# Side-chain changes in a minibinder against a Hyphomicrobiales thioesterase

The target is a thioesterase from Hyphomicrobiales: MTWVVTWTGTVGHDWIDELDHVNFLQYQRVADLASLDIWKNAKGEQAGSLQFVMTETYVRYARELRLGMPVEVNSALLAFDNKRFQLLHHIKSGDELMCSVETLNLCFDPETRKVANFTEVIVQYFESWGSPPSDATYKLSIA

The starting minibinder is: SSEEVTLPKAEAAAMAAEELLRAMREGTLKGFHLSVPADQPGLDLSELNRGLQKLTEIFAANEDLTPEERLEAAREVFKDFSADLEVTVKIIS

Here is the predicted structure of the unmutated complex.
């Protein structure tokens, strides 16, 4: 199994808060964009109405991003079942890990306002990721 | 690092925002952990994170607020969230 590139960008002025740092919640926003990329690919072109909500997040800061740095997110699917998926995002600049974000995510049908099972298309997509990368380090579990 | 706590929304948010801001200013923030009860989420944690960002900005700009005024600011920021939600928060420092 491999890491997947799920987002790229460059640190801009809009990332910097009044404390003259990259806003500590900006790393989560980048991870959220990476999660949405995975979800869009899982739903495919026929995009159903299903959505997900993030029910748990565990963020660890390693190194500070600064204005102008390149950013690439590498993501792994750690586990899934019939209604939940667990992601690990490595927010990197060059070869350096800047921040890791683990998330637990729950499938949700906005029309019924209830938890929903994944479609077969979504399940097949998650299955295609195979086993998690052997170098992944994480704390959360789906249970 | 702080202990894990589960609190009513506004109190949890005010405490989390104060701890986050302090850890950022001191250069000690190493991470955070947030969760809500599984199976029937009334709150997407992405929305909570945006509210916490607003609240830390309010506290940073208004350092002379009393504890009561901080709680009222948290209630205002989170007024559209479900009142009965519990959020589990841990600030890692």
């Amino acid at each position: 199994m491999t890491w997947v590139v799920t987002w790229t960008g460059t640190v801009g002025h809009d990332w910097i808060d009044e404390l003259d740092h990259v806003n500590f919640l900006q790393y989560q926003r980048v991870a959220d964009l990476a999660s949405l990329d995975i979800w869009k690919n899982a739903k495919g072109e026929q995009a159903g109405s299903l959505q997900f909500v993030m029910t748990e997040t565990y963020v660890r800061y390693a190194r500070e991003l600064r204005l102008g740095m390149p950013v690439e997110v590498n993501s792994a699917l750690l586990a899934f079942d019939n209604k939940r998926f667990q992601l690990l995002h490595h927010i990197k600049s060059g070869d350096e890990l800047m921040c890791s974000v683990e998330t637990l995510n729950l499938c949700f049908d906005p029309e019924t306002r209830k938890v929903a099972n994944f479609t077969e298309v979504i399940v097949q997509y998650f299955e295609s990721w195979g086993s998690p990368p052997s170098d992944a380090t994480y704390k959360l579990s789906i249970a | 690092s702080s202990e894990e706590v589960t609190l009513p929304k506004a109190e949890a948010a005010a405490m989390a925002a104060e701890e986050l801001l302090r850890a950022m200013r001191e250069g000690t923030l190493k991470g955070f952990h947030l969760s809500v009860p599984a199976d029937q989420p009334g709150l997407d944690l992405s929305e909570l994170n945006r509210g916490l960002q607003k609240l830390t900005e309010i506290f940073a700009a208004n350092e002379d607020l009393t504890p009561e005024e901080r709680l009222e600011a948290a209630r205002e920021v989170f007024k559209d969230f479900s009142a009965d939600l519990e959020v589990t928060v841990k600030i890692i420092s």

Every structure here is computed, and every verdict on binding comes from a predicted interface rather than a measurement.

1. We begin with L20D+M24L+K30Y in the binder, and predicted binding is greatly reduced. In the starting design, our first template, L20 and M24 of helix 1 rest against target F24, with M24 also reaching target L19. The backbone of binder K30 hydrogen-bonds to that of target Y61. The variant cannot be placed reliably on the target, so we have no new contacts to read. A charged aspartate against an aromatic ring is a plausible culprit, but the three changes are not tested separately.

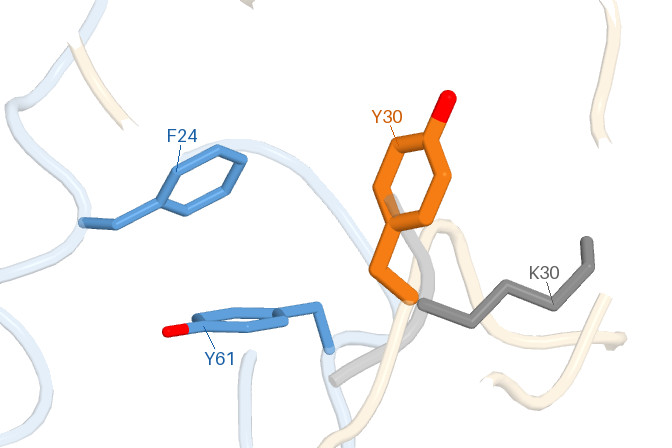
K30Y is shown with target F24 and Y61, with the old side chain in gray, the new one in orange and target residues in blue. Here and below, any dashes link polar atoms that lie close in one sampled model; the discussion ignores those that don't recur across predictions.

2. L45P gives a far poorer predicted binder. In helix 2 of the template, L45 lies against target M54, T55 and E56 and forms a backbone hydrogen bond with M54. Proline still touches M54 but gives up the rest. It has no amide hydrogen to donate and less reach than leucine, which probably explains why both the bond and the packing suffer.

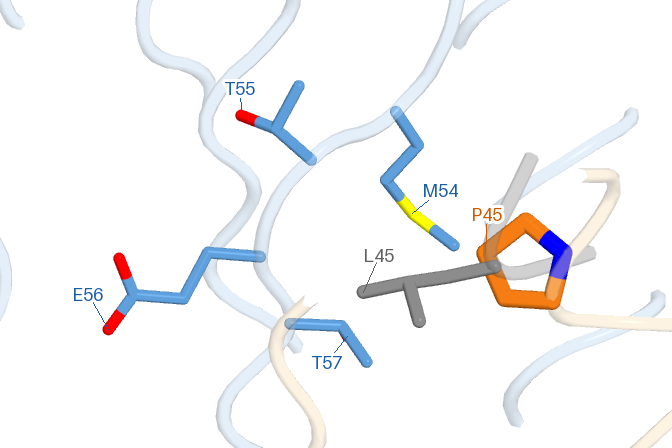
L45P is seen beside target M54, T55, E56 and T57.

3. With L29F+E57D+I92A, predicted binding is sharply reduced. Binder F29 meets target F24 and Y61 as leucine did, and D57 gains a hydrogen bond to target N23, but A92 loses isoleucine's contact with target Y58. Elsewhere, binder F32 picks up target Q28 and L52 picks up target L25, while L21 leaves target L19. Lost packing at 92 or extra bulk at 29 could be responsible, and this design cannot tell us which.

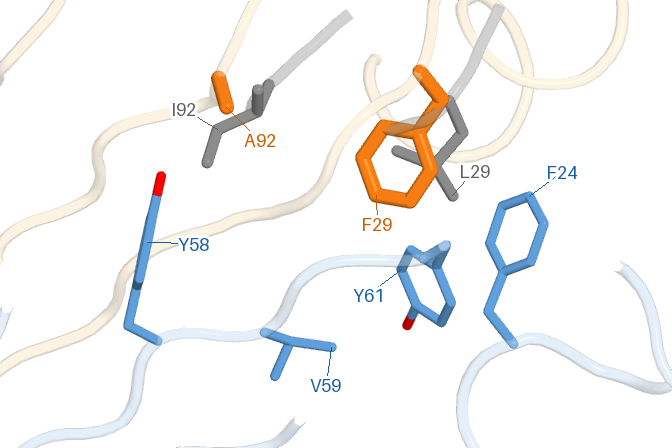
L29F and I92A appear with target F24, Y58, V59 and Y61.

4. E57D on its own makes a better predicted binder. The glutamate in helix 2 only grazes target N23, whereas the shorter aspartate hydrogen-bonds to it. That bond seems to outweigh having the like charge of target D17 nearby. The result also suggests that the previous design's loss involves its other changes. We carry E57D forward in the template.

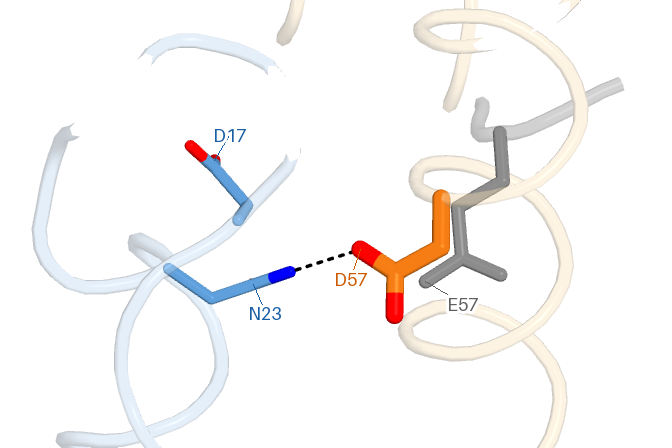
E57D is drawn with target D17 and N23.

5. Next is D44A, and predicted binding is greatly reduced. D44 sits in the binder loop just before helix 2, where it touches target V53 and hydrogen-bonds to the backbone of target M54. Alanine keeps neither contact, and the binder shifts. Binder F32 trades target L25 for F24, and P41 gains target V53 and T55, while R25 and H33 lose their packing against target L19 and E56, respectively. We can infer that the aspartate helps hold the binder in position.

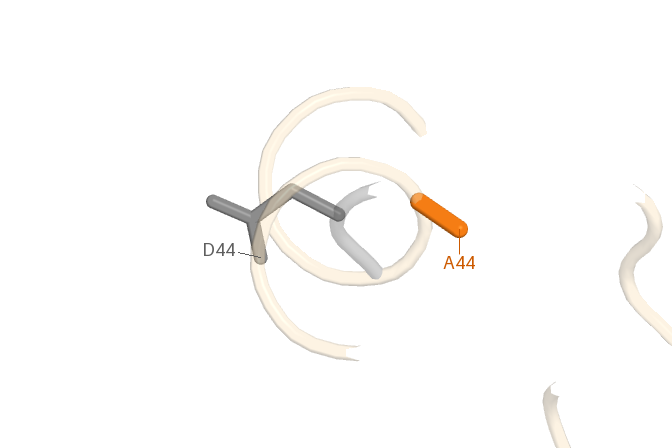
D44A is shown with the old binder laid onto the new pose, with no target residue near enough to draw.

6. V36D+Q53E+K90R yields a much poorer predicted binder. In the template, V36 lies against target T55 and pairs with its backbone. Binder Q53 touches target N23 and L25 and hydrogen-bonds to target Q26, while K90 has no lasting contact. The variant has no dependable placement. New negative charges at two interface positions may be the problem, although we cannot assign the loss to any one change.

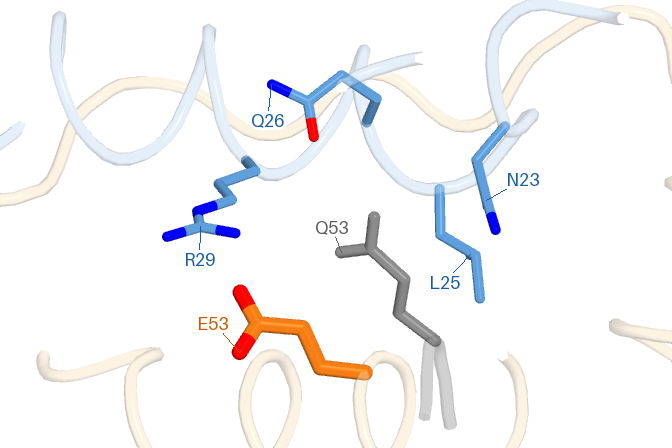
Q53E is shown near target N23, L25, Q26 and R29, with the variant laid onto the earlier design's pose.

7. D44E reduces predicted binding. Glutamate preserves the charge, yet it only brushes target V53 and lacks aspartate's bond to the target M54 backbone. Neighbouring binder L45 loses its own backbone bond to M54, and D57 no longer sits close to target D17. Charge alone is evidently not enough at 44, where the extra methylene probably carries the carboxylate past its partner.

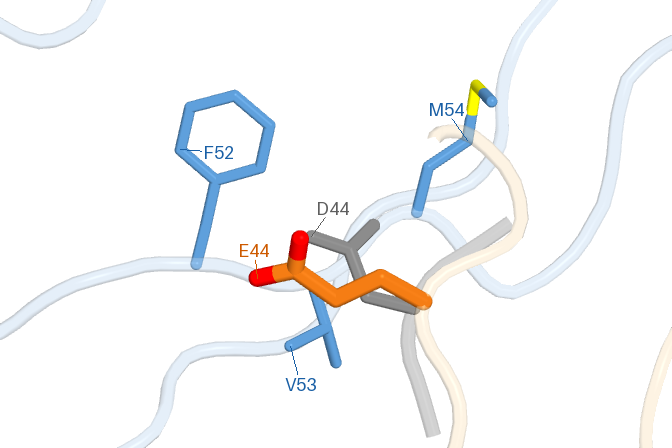
D44E appears alongside target F52, V53 and M54.

8. The S46T design is a poorer predicted binder. Serine at this helix 2 position hydrogen-bonds to target D32, and so does threonine, so the contacts do not explain the loss. A side chain that branches so close to the backbone may fit poorly at the start of this helix, but that is conjecture.

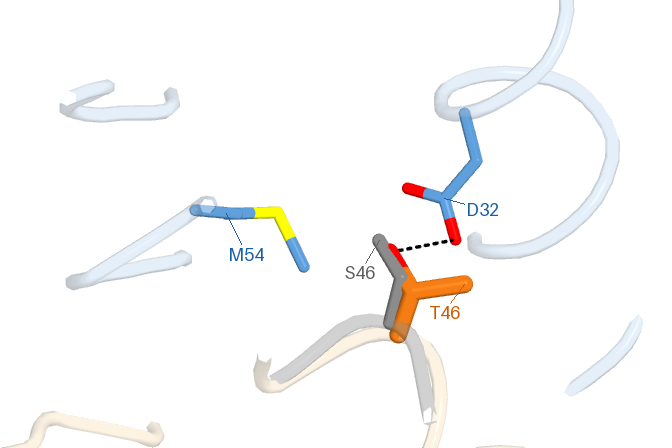
S46T is pictured with target D32 and M54.

9. With P41I, predicted binding is reduced by a wide margin. The binder's loop proline rests on target V115, and isoleucine reaches both V115 and target F108. However, binder D44 loses its hydrogen bond to the target M54 backbone. A reasonable reading is that fitting isoleucine in disturbs the loop, at a cost that the added hydrophobic contact does not repay.

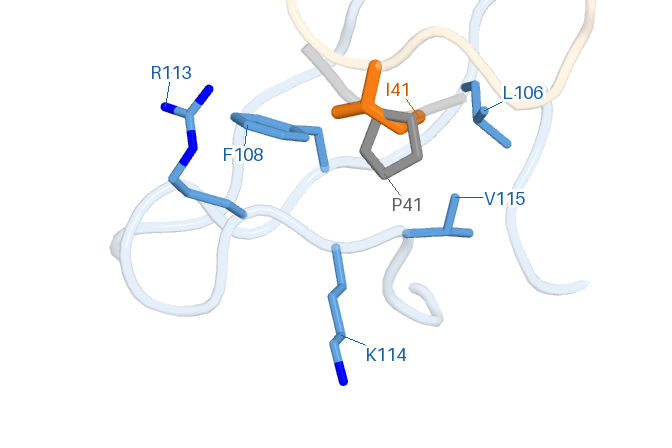
P41I is shown among target L106, F108, R113, K114 and V115.

10. D44S produces a far poorer predicted binder. Serine holds neither of aspartate's contacts with target V53 and M54. Binder L45 also loses its backbone bond to M54, N49 comes away from target Q28, and binder R50 ends up near the like charge of target R29. Alanine, glutamate and serine all lack the bond that D44 makes, which suggests that this site needs a carboxylate at just aspartate's reach.

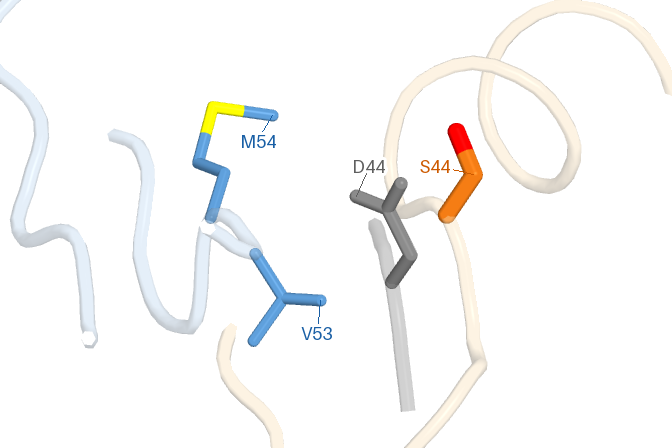
D44S is drawn next to target V53 and M54.

11. K9I improves predicted binding. Neither lysine nor isoleucine at this helix 1 position makes a persistent contact with the target. Elsewhere, binder N49 stops touching target Q28, and D57 is no longer close to the negative charge of target D17. These differences do not clearly explain the gain, which may act indirectly through the binder's own fold. K9I joins E57D in the template.

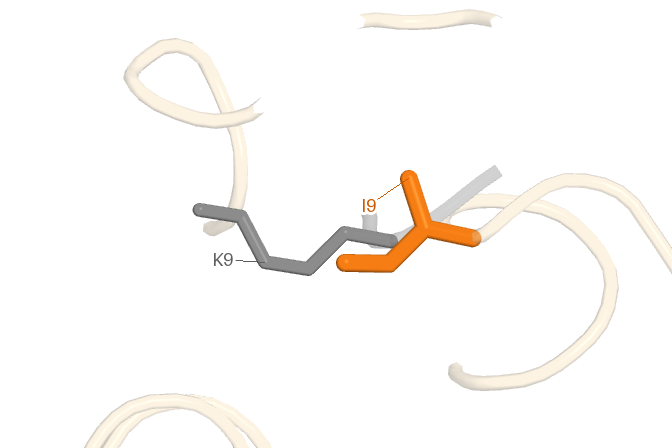
K9I is shown with no target residue close enough to be drawn.

12. L48F+N49V+D57E gives a better predicted binder. In helix 2, N49 only skims the target, whereas V49 settles against target L25 and Q28. Binder L20 now reaches target L25 as well. Position 48 has no stable target contact before or after, and position 57, returned to its original glutamate, just grazes target N23 in both this design and the template. Better nonpolar cover for target L25 is a plausible reason, though no change is isolated. This design becomes the template.

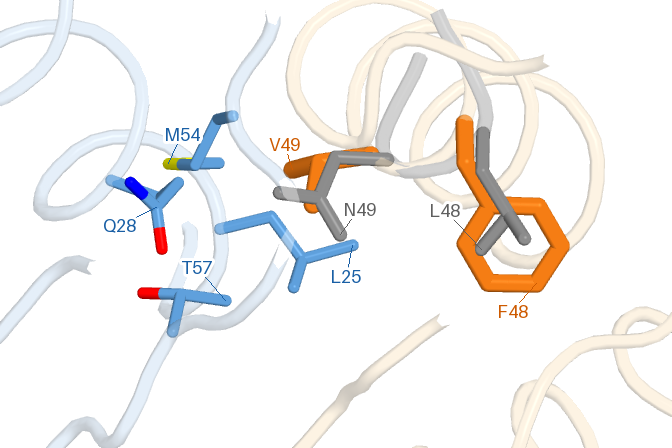
N49V and L48F are seen with target L25, Q28, M54 and T57.

13. S46R+Q53F+A60L leaves predicted binding about the same. Binder R46 exchanges serine's hydrogen bond to target D32 for one to the target F52 backbone, and lies along target D32, F52 and M54. F53 keeps target N23 and L25 and adds Q26, but lacks the bond that Q53 makes to target R29 in this template. L60 reaches target D17 and L19. Meanwhile binder R25, P41 and V49 lose target L19, V115 and L25, respectively. Gains and losses may cancel, and we keep the template.

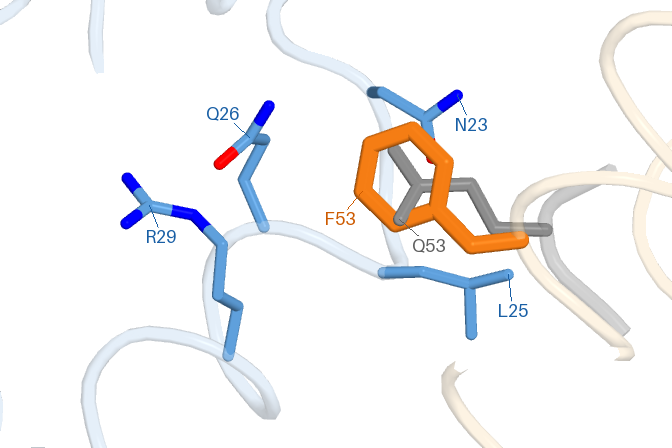
Q53F is pictured with target N23, L25, Q26 and R29.

14. With Q53H, predicted binding is essentially unchanged. Histidine lies against target N23 and L25 as glutamine does, and hydrogen-bonds to N23 in place of target R29. Similar packing with a different polar partner appears to be an even trade, so the template retains Q53.

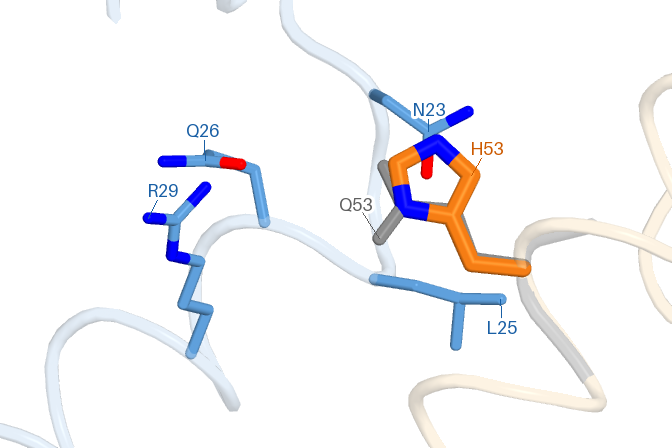
Q53H appears beside target N23, L25, Q26 and R29.

15. P41E makes a comparable predicted binder. The template's proline now touches target F108 and V115, and glutamate maintains neither contact. That packing therefore looks dispensable, and proline itself is not required here. The earlier loss with P41I more likely reflects the disturbed D44 bond, although the two changes are made on different templates. We stay with proline.

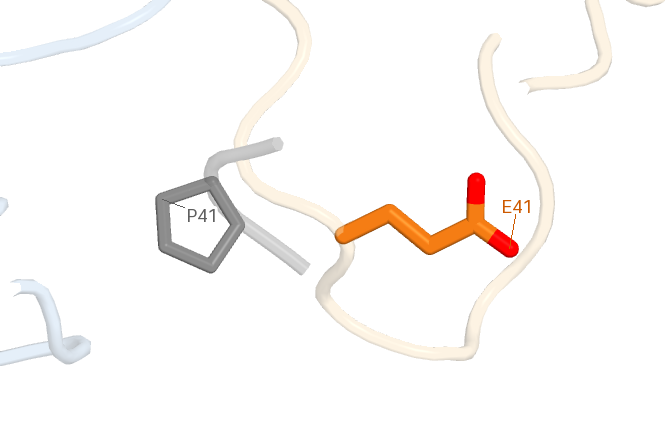
P41E is shown with the old binder laid onto the new pose and no target residue within drawing range.

16. For H33F+S46L+Q53D, predicted binding holds roughly level. In binder strand 2, F33 loses histidine's hydrogen bond to target E56, still rests on E56 and Y58, and adds target L140. L46 replaces serine's hydrogen bond with packing against target Q28 and D32. D53 stays on target L25 and bonds to target N23 instead of R29. Around them, binder L20 moves from target L25 to F24, V49 gains F24 as L29 loses it, and R50 gains L25 as F32 loses it. This hydrophobic patch remains covered, which may explain the even result. The template stands.

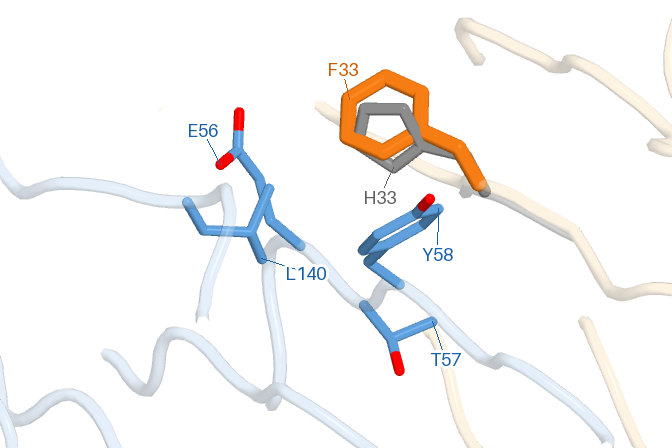
H33F is drawn with target E56, T57, Y58 and L140.

17. S35K makes no appreciable difference to predicted binding. At this strand 2 position, lysine lies against target E56 just as serine does, and no salt bridge appears despite the opposite charges. Binder P41 loses target F108 and V115, again suggesting that those contacts matter little. The change is not carried forward.

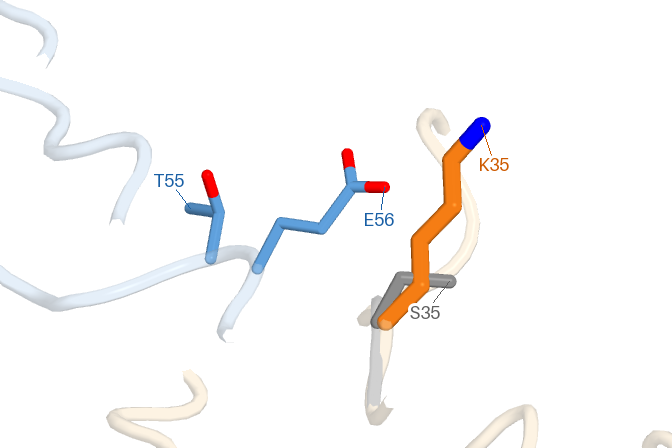
S35K is shown next to target T55 and E56.

The best design overall is design 12, a far better predicted binder than the start. Because position 57 returns to glutamate, it differs from the start only by K9I+L48F+N49V.

Its sequence is: SSEEVTLPIAEAAAMAAEELLRAMREGTLKGFHLSVPADQPGLDLSEFVRGLQKLTEIFAANEDLTPEERLEAAREVFKDFSADLEVTVKIIS

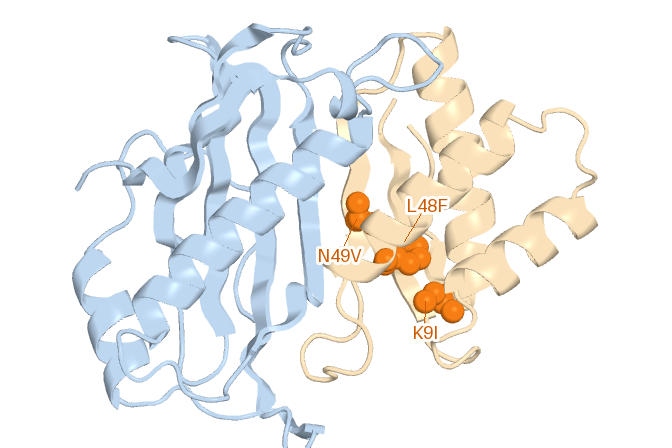
The whole final complex is shown with the target in pale blue, the binder in pale orange and the side chains that differ from the start as orange spheres.

So what does this target want from a binder? The predictions favor backbone pairing along an exposed target strand, with binder K30, F32, L34 and V36 bonded to target Y61, V59, T57 and T55, respectively. Binder D44 and L45 continue that pairing at target M54, and here the single changes speak most clearly. Position 44 favors aspartate over every alternative tried, and position 45 favors leucine, with its nonpolar side chain and free backbone amide, over proline.

Beside the strand, the predictions favor nonpolar cover for target F24 and L25, supplied by binder L20, M24, L29, F32, V49 and L52, along with I92 against target Y58. The best design also carries hydrophobic I9 and F48, neither in steady contact with the target, and only I9 is shown to help alone. There is more freedom at binder 35, which accepts lysine, and at 53, which accepts histidine and, alongside other changes, phenylalanine or aspartate. Aspartate at 57 helps in the design where it first bonds to target N23 as a lone change, but the best design does without it.

The predictions argue against replacing binder D44, and against proline at 45, isoleucine at 41 and threonine at 46, even though 41 and 46 tolerate other residues in later designs. More tentatively, since the evidence comes from combined changes, they disfavor charge at binder 20 or 36 and a trimmed side chain at 92. Added contacts need not improve predicted binding, especially when they come at the expense of the hydrogen bonds to the target's backbone.